The target is a CDI immunity protein domain-containing protein from Paenibacillaceae, possibly a single domain of it. The site combines helical residues with a strand and neighbouring loops. The binder is an 81-residue minibinder. All structures and binding effects are computed rather than measured.

Target sequence: MNTVYDDKNKLILMYEEKGLEKGSVIDVLGDFVLEHDIVKVLEGFLNEYIERRDYMGVIYSDEYDVGDEGYFGENRVLFYYGVDDNYDIVSYKELYDYLQVACNFYIEKNSDKKDEINEYLLRIKSKYGIEE

Starting binder: SAEIDRLVDEFVAEANPRMIKDFLMDVLKDDDISPETKIQIYSRVKYLSENSPDAKDPAYQKLIKSSDKLIEMMREKIARR

Each trial mutates the template, the best design so far, and is compared with it.

## Trial 1: R18W

Against the target, R18W makes for a worse predicted binder. In binder helix 2, R18 touches target I12 and forms a salt bridge with D27, although it lies near the like-charged K8. Tryptophan rests against K8, N9 and I12 but gives up that bridge. Binder K21 gains a bridge to target D27, while binder K62 loses its hydrogen bond to target N86. The losses may outweigh the added packing.

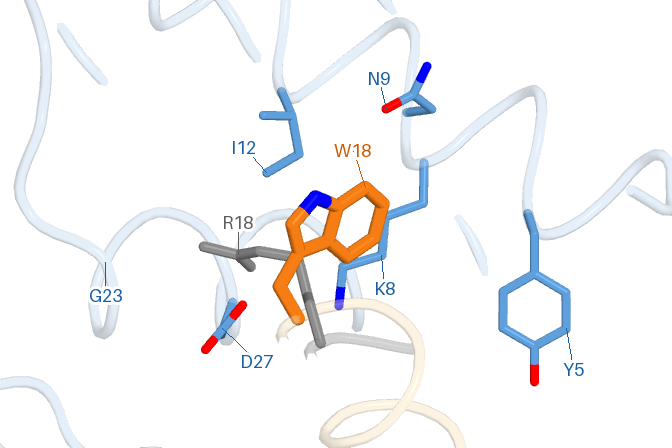
R18W near target K8, N9, I12 and D27, with the old side chain gray, the new one orange and target residues blue. The close-ups each come from a single predicted structure, whose polar contacts are dashed; only those that persist from model to model count as bonds in the text.

## Trial 2: M25Q

M25Q brings a large predicted loss in complex formation. M25, in helix 2, nestles against target Y55, Y81 and G82. The glutamine variant cannot be placed reliably, suggesting that a polar amide suits this aromatic patch poorly.

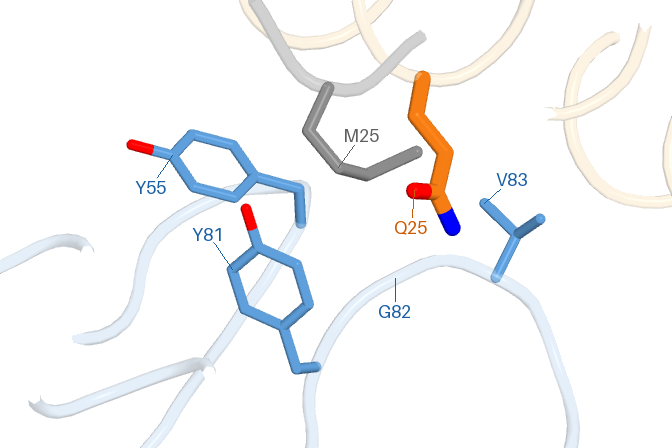
M25Q with target Y55, Y81, G82 and V83.

## Trial 3: F11M/M19Y

F11M/M19Y may leave the binder about as potent as the template. In helix 1, methionine drops the contact F11 makes with target Y5. In helix 2, M19 only grazes Y5, whereas tyrosine touches and hydrogen-bonds to target N9. The effects may cancel or both be small, and neither mutation is kept.

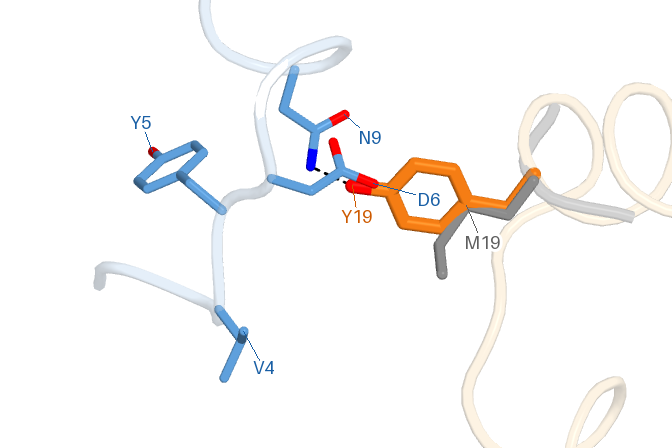
M19Y with target V4, Y5, D6 and N9.

## Trial 4: R18H

Versus the template, the R18H variant is probably the weaker binder. Histidine is shorter and mostly neutral, so it may not replace arginine's salt bridge to target D27 or its contact with I12. The variant's placement is too uncertain to confirm this.

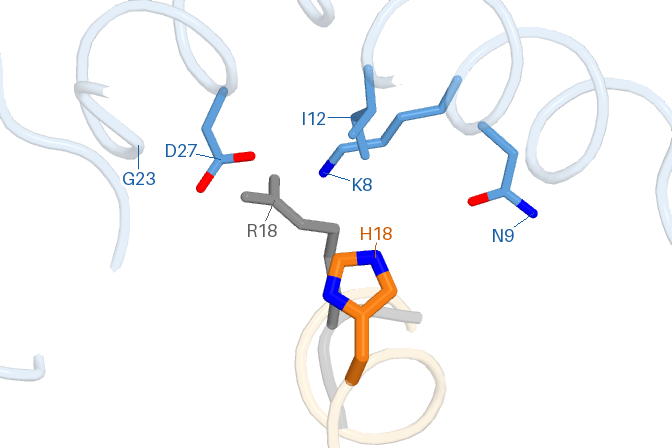
R18H with target K8, N9, I12 and D27.

## Trial 5: D22A

In this binder, D22A does not appreciably alter predicted binding. D22, in helix 2, pairs with target K8 but sits near the like-charged D27. Alanine only brushes target Y5, K8 and Y81, and removing attraction and repulsion together may roughly balance. Binder R18 also ceases to lie near target K8, and binder K65 loses its salt bridge to target D85. The template keeps D22.

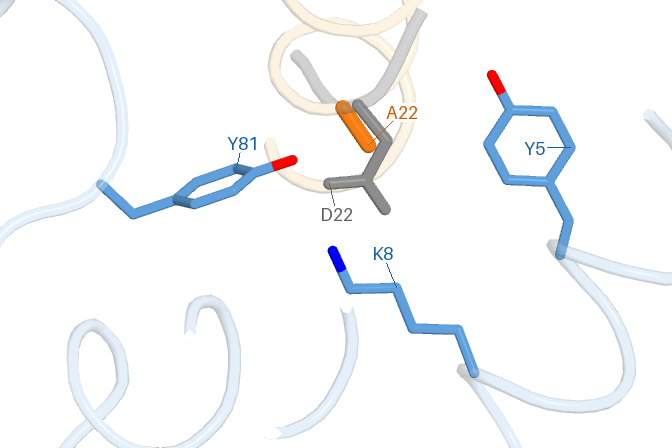
D22A with target Y5, K8 and Y81.

## Trial 6: F11W

If the binder takes on F11W, its engagement with the target will likely be preserved. Either ring leans on target Y5, and the larger one finds no new partner. F11 stays.

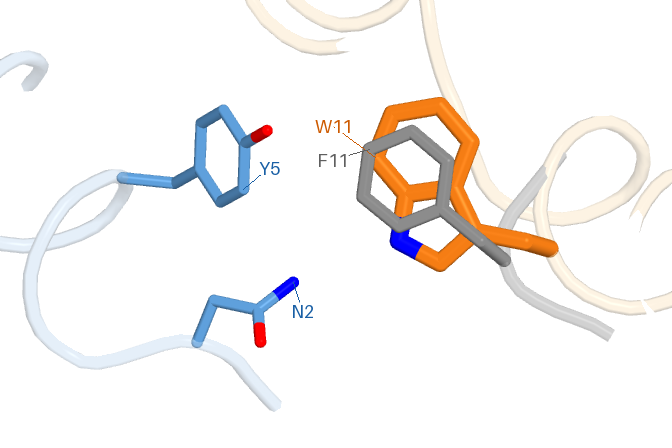
F11W with target N2 and Y5.

## Trial 7: R18W/K62R

R18W/K62R makes for a better predicted binder and becomes the template. W18 trades the salt bridge with target D27 for packing against Y5, K8, N9 and I12. In helix 4, K62 hydrogen-bonds to target N86, whereas R62 lies against both D84 and N86. Binder D22 and K65 gain contact with target K8 and D84, respectively.

Since R18W alone is unfavorable, K62R makes the difference in the W18 background, perhaps because its broad, positive guanidinium group suits the acidic loop. K62R is not tested alone.

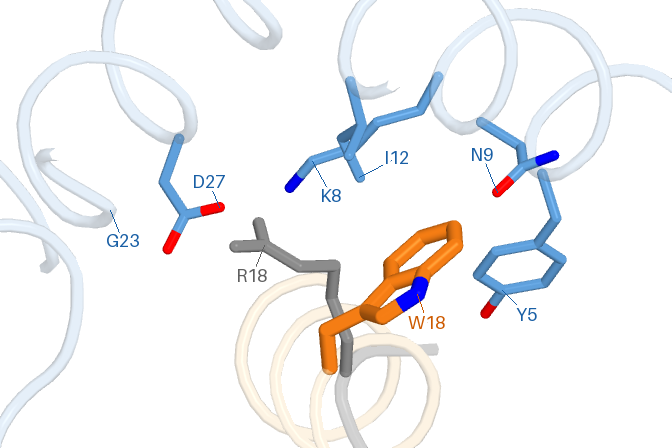
R18W with target Y5, K8, N9, I12 and D27.

## Trial 8: D22Q

D22Q yields a predicted gain in complex formation and is carried forward. Aspartate's salt bridge with target K8 and its repulsion from D27 both go. Glutamine hydrogen-bonds to K8 and Y81 and touches Y5 and Y81, while binder W18 gains a hydrogen bond to target D27. Alanine also removed the charge, without benefit in the earlier template, so the amide's reach and hydrogen bonding plausibly matter.

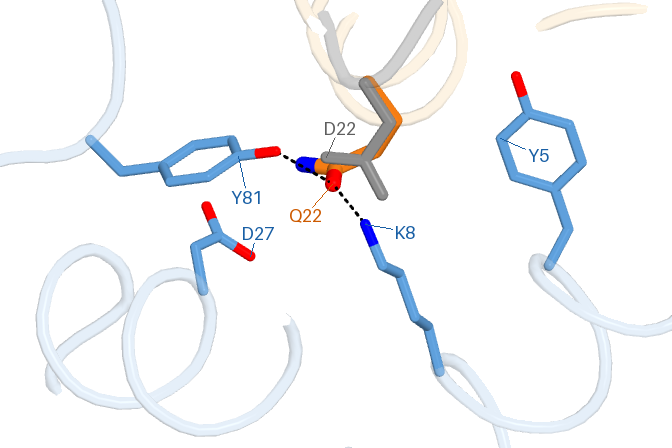
D22Q with target Y5, K8, D27 and Y81.

## Trial 9: L70S

L70S may render the binder less potent than the template. L70, in helix 4, covers target V83, which the small, polar serine scarcely reaches. Binder S66 gains contact with target V83 and D84, but this apparently does not replace the hydrophobic cover.

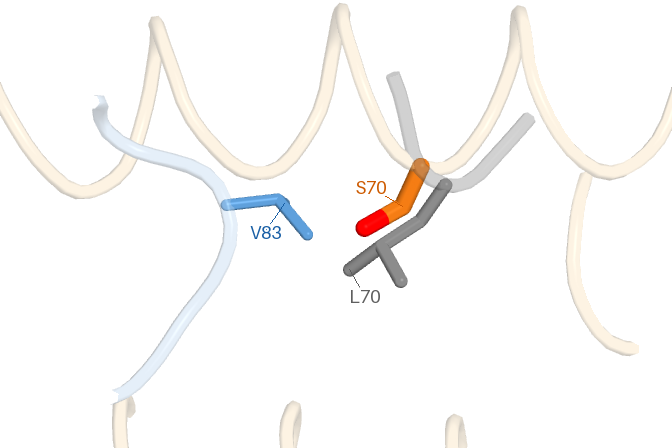
L70S with target V83.

## Trial 10: K21H

The K21H variant is probably the stronger binder, and it becomes the template. In helix 2, histidine retains lysine's contact with target Y81 but loses the hydrogen bond to its backbone and the salt bridge with D84. Binder Q22 and D26 gain hydrogen bonds to target D27 and Y5, respectively, although D26 also approaches the like-charged D31. The contacts at position 21 do not explain the gain, which may come from helix 2 settling differently.

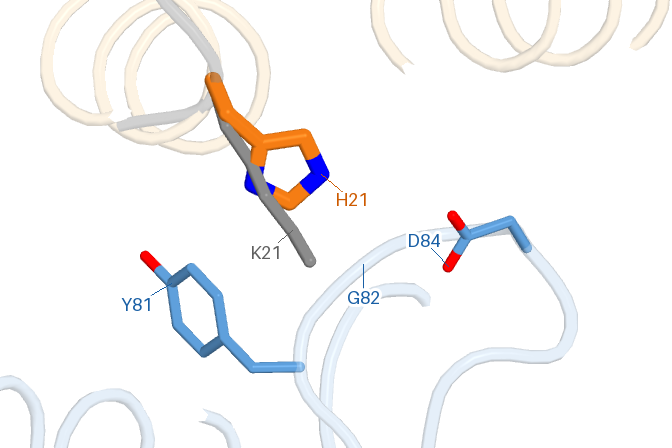
K21H with target Y81, G82 and D84.

## Trial 11: K29Y

K29Y sharply reduces predicted binding. K29, in helix 2, forms salt bridges with target D31 and E35 and lies against Y55. No dependable arrangement emerges for the variant, plausibly because a bulky, neutral ring cannot complement this acidic patch.

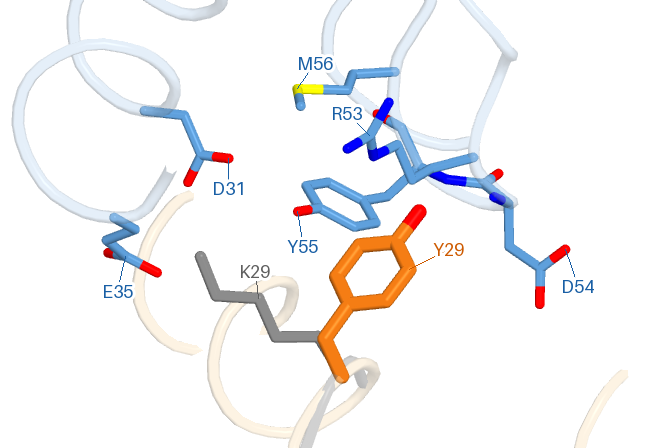
K29Y, laid onto the earlier design's pose, with target D31, E35 and Y55.

## Trial 12: W18F/K69M

With W18F/K69M, engagement with the target will likely be severely impaired. F18 touches target I12, I26 and D27, but loses the K8 contact and lacks the indole NH for hydrogen bonding to D27. In helix 4, M69 keeps lysine's contact with target V83 and adds D84, while removing a positive charge beside that acidic loop.

Binder Q22 loses its hydrogen bonds to target D27 and Y81. A new bond from binder K29 to target Y55, and less repulsion between binder D26 and target D31, apparently fail to compensate. Neither mutation can be blamed individually.

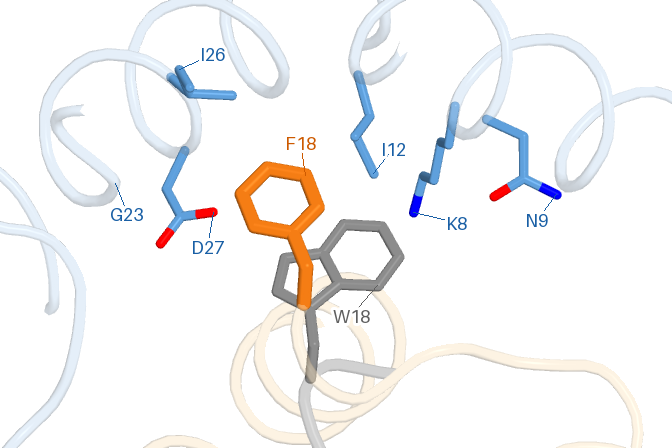
W18F with target K8, I12, I26 and D27.

## Trial 13: M19F/M25R

M19F/M25R makes for a far worse predicted binder. In the template, M19 touches target Y5, and M25 fits against Y55, Y81, G82 and V83. The variant has no trustworthy placement. Forcing a charge into that largely nonpolar patch is a plausible cause, consistent with M25Q, but M19F may contribute.

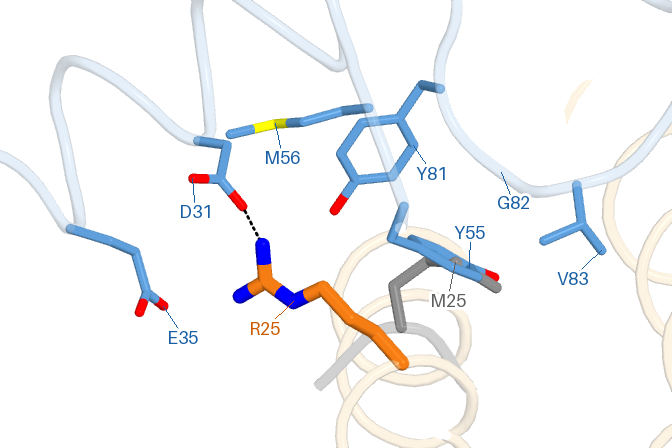
M25R with target D31, E35, Y55, Y81, G82 and V83.

## Trial 14: F23Y

F23Y makes essentially no difference to predicted complex formation. Both rings at this helix 2 position only skim target Y5, and the added hydroxyl finds no target partner. F23 is retained.

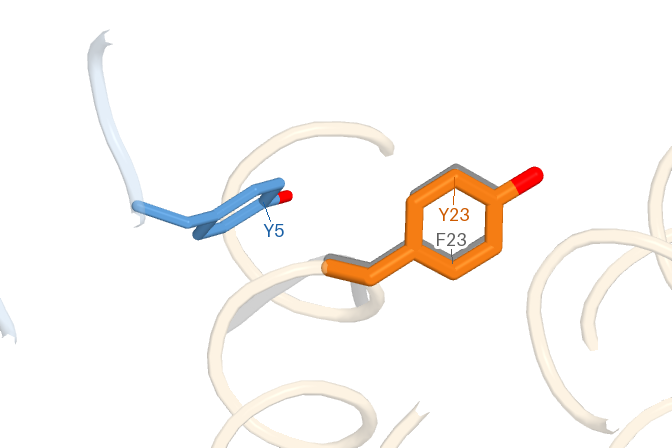
F23Y with target Y5.

## Trial 15: W18E/R62E

W18E/R62E may render the binder far less potent. In the template, W18 contacts target K8 and I12 and hydrogen-bonds to D27. R62 touches target D84 and N86, forms a salt bridge with D84 and hydrogen-bonds to the Y81 backbone. The variant's position is unresolved. Each glutamate would face a target aspartate, so repulsion is plausible, but the two effects cannot be separated.

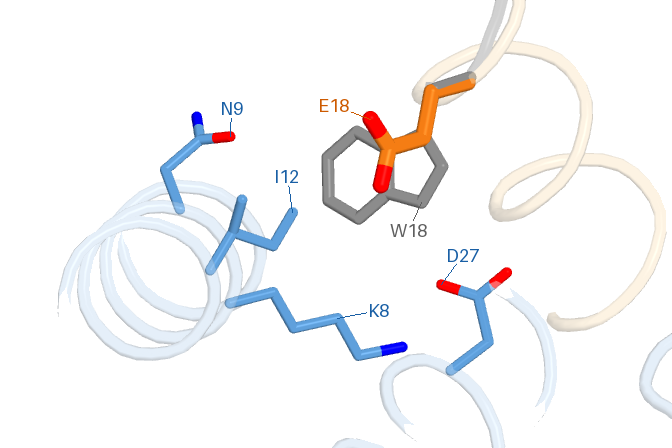
W18E, laid onto the earlier design's pose, with target K8, N9, I12 and D27.

## Trial 16: M25F

Versus the template, the M25F variant is probably much the weaker binder. Phenylalanine reaches the same target residues as methionine: Y55, Y81, G82 and V83. However, binder K29 and R62 lose their packing with target Y55 and D84, respectively, and binder D26 moves away from target D31. The rigid ring may disturb a fit that flexible methionine allows, so hydrophobicity alone seems insufficient.

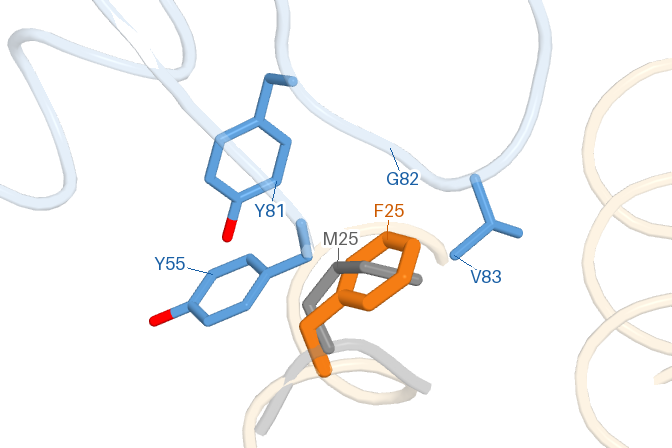
M25F with target Y55, Y81, G82 and V83.

## Final design and target preferences

The best design carries R18W/K21H/D22Q/K62R. It is predicted to bind far better than the start, with a confidently modelled interface.

Final binder: SAEIDRLVDEFVAEANPWMIHQFLMDVLKDDDISPETKIQIYSRVKYLSENSPDAKDPAYQRLIKSSDKLIEMMREKIARR

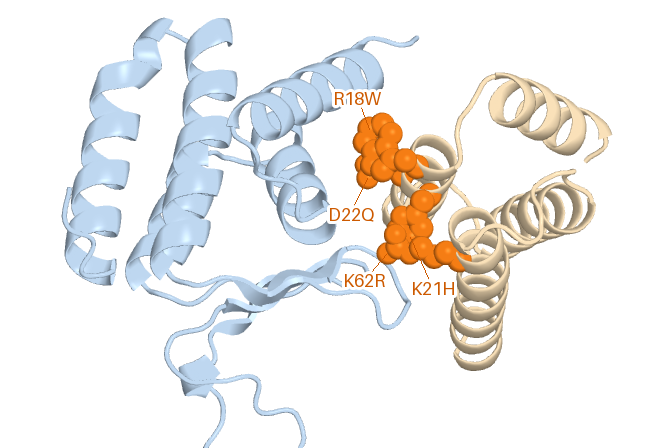
The final complex, with the target pale blue, the binder pale orange and side chains that differ from the start as orange spheres.

The predictions favor an interface carried by binder helices 2 and 4. Position 25 prefers flexible, nonpolar methionine against target Y55, Y81, G82 and V83, and leucine at 70 helps cover V83. Positive side chains suit the acidic patches: lysine at 29 for target D31 and E35, and arginine at 62 for D84.

Between target K8 and D27, position 22 favors the neutral hydrogen bonding of glutamine. Histidine is preferred to lysine at 21, beside target Y81. Tryptophan at 18 provides packing against target K8 and I12 and a hydrogen bond to D27, but appears in an improved design only alongside R62. Binder positions 11, 19 and 23, near target Y5, tolerate some substitutions without predicted gain.

The predictions argue against polar or rigid aromatic replacements at 25, tyrosine at 29, histidine at 18 and serine at 70. They also disfavor W18F/K69M and, as a pair, acidic residues at 18 and 62.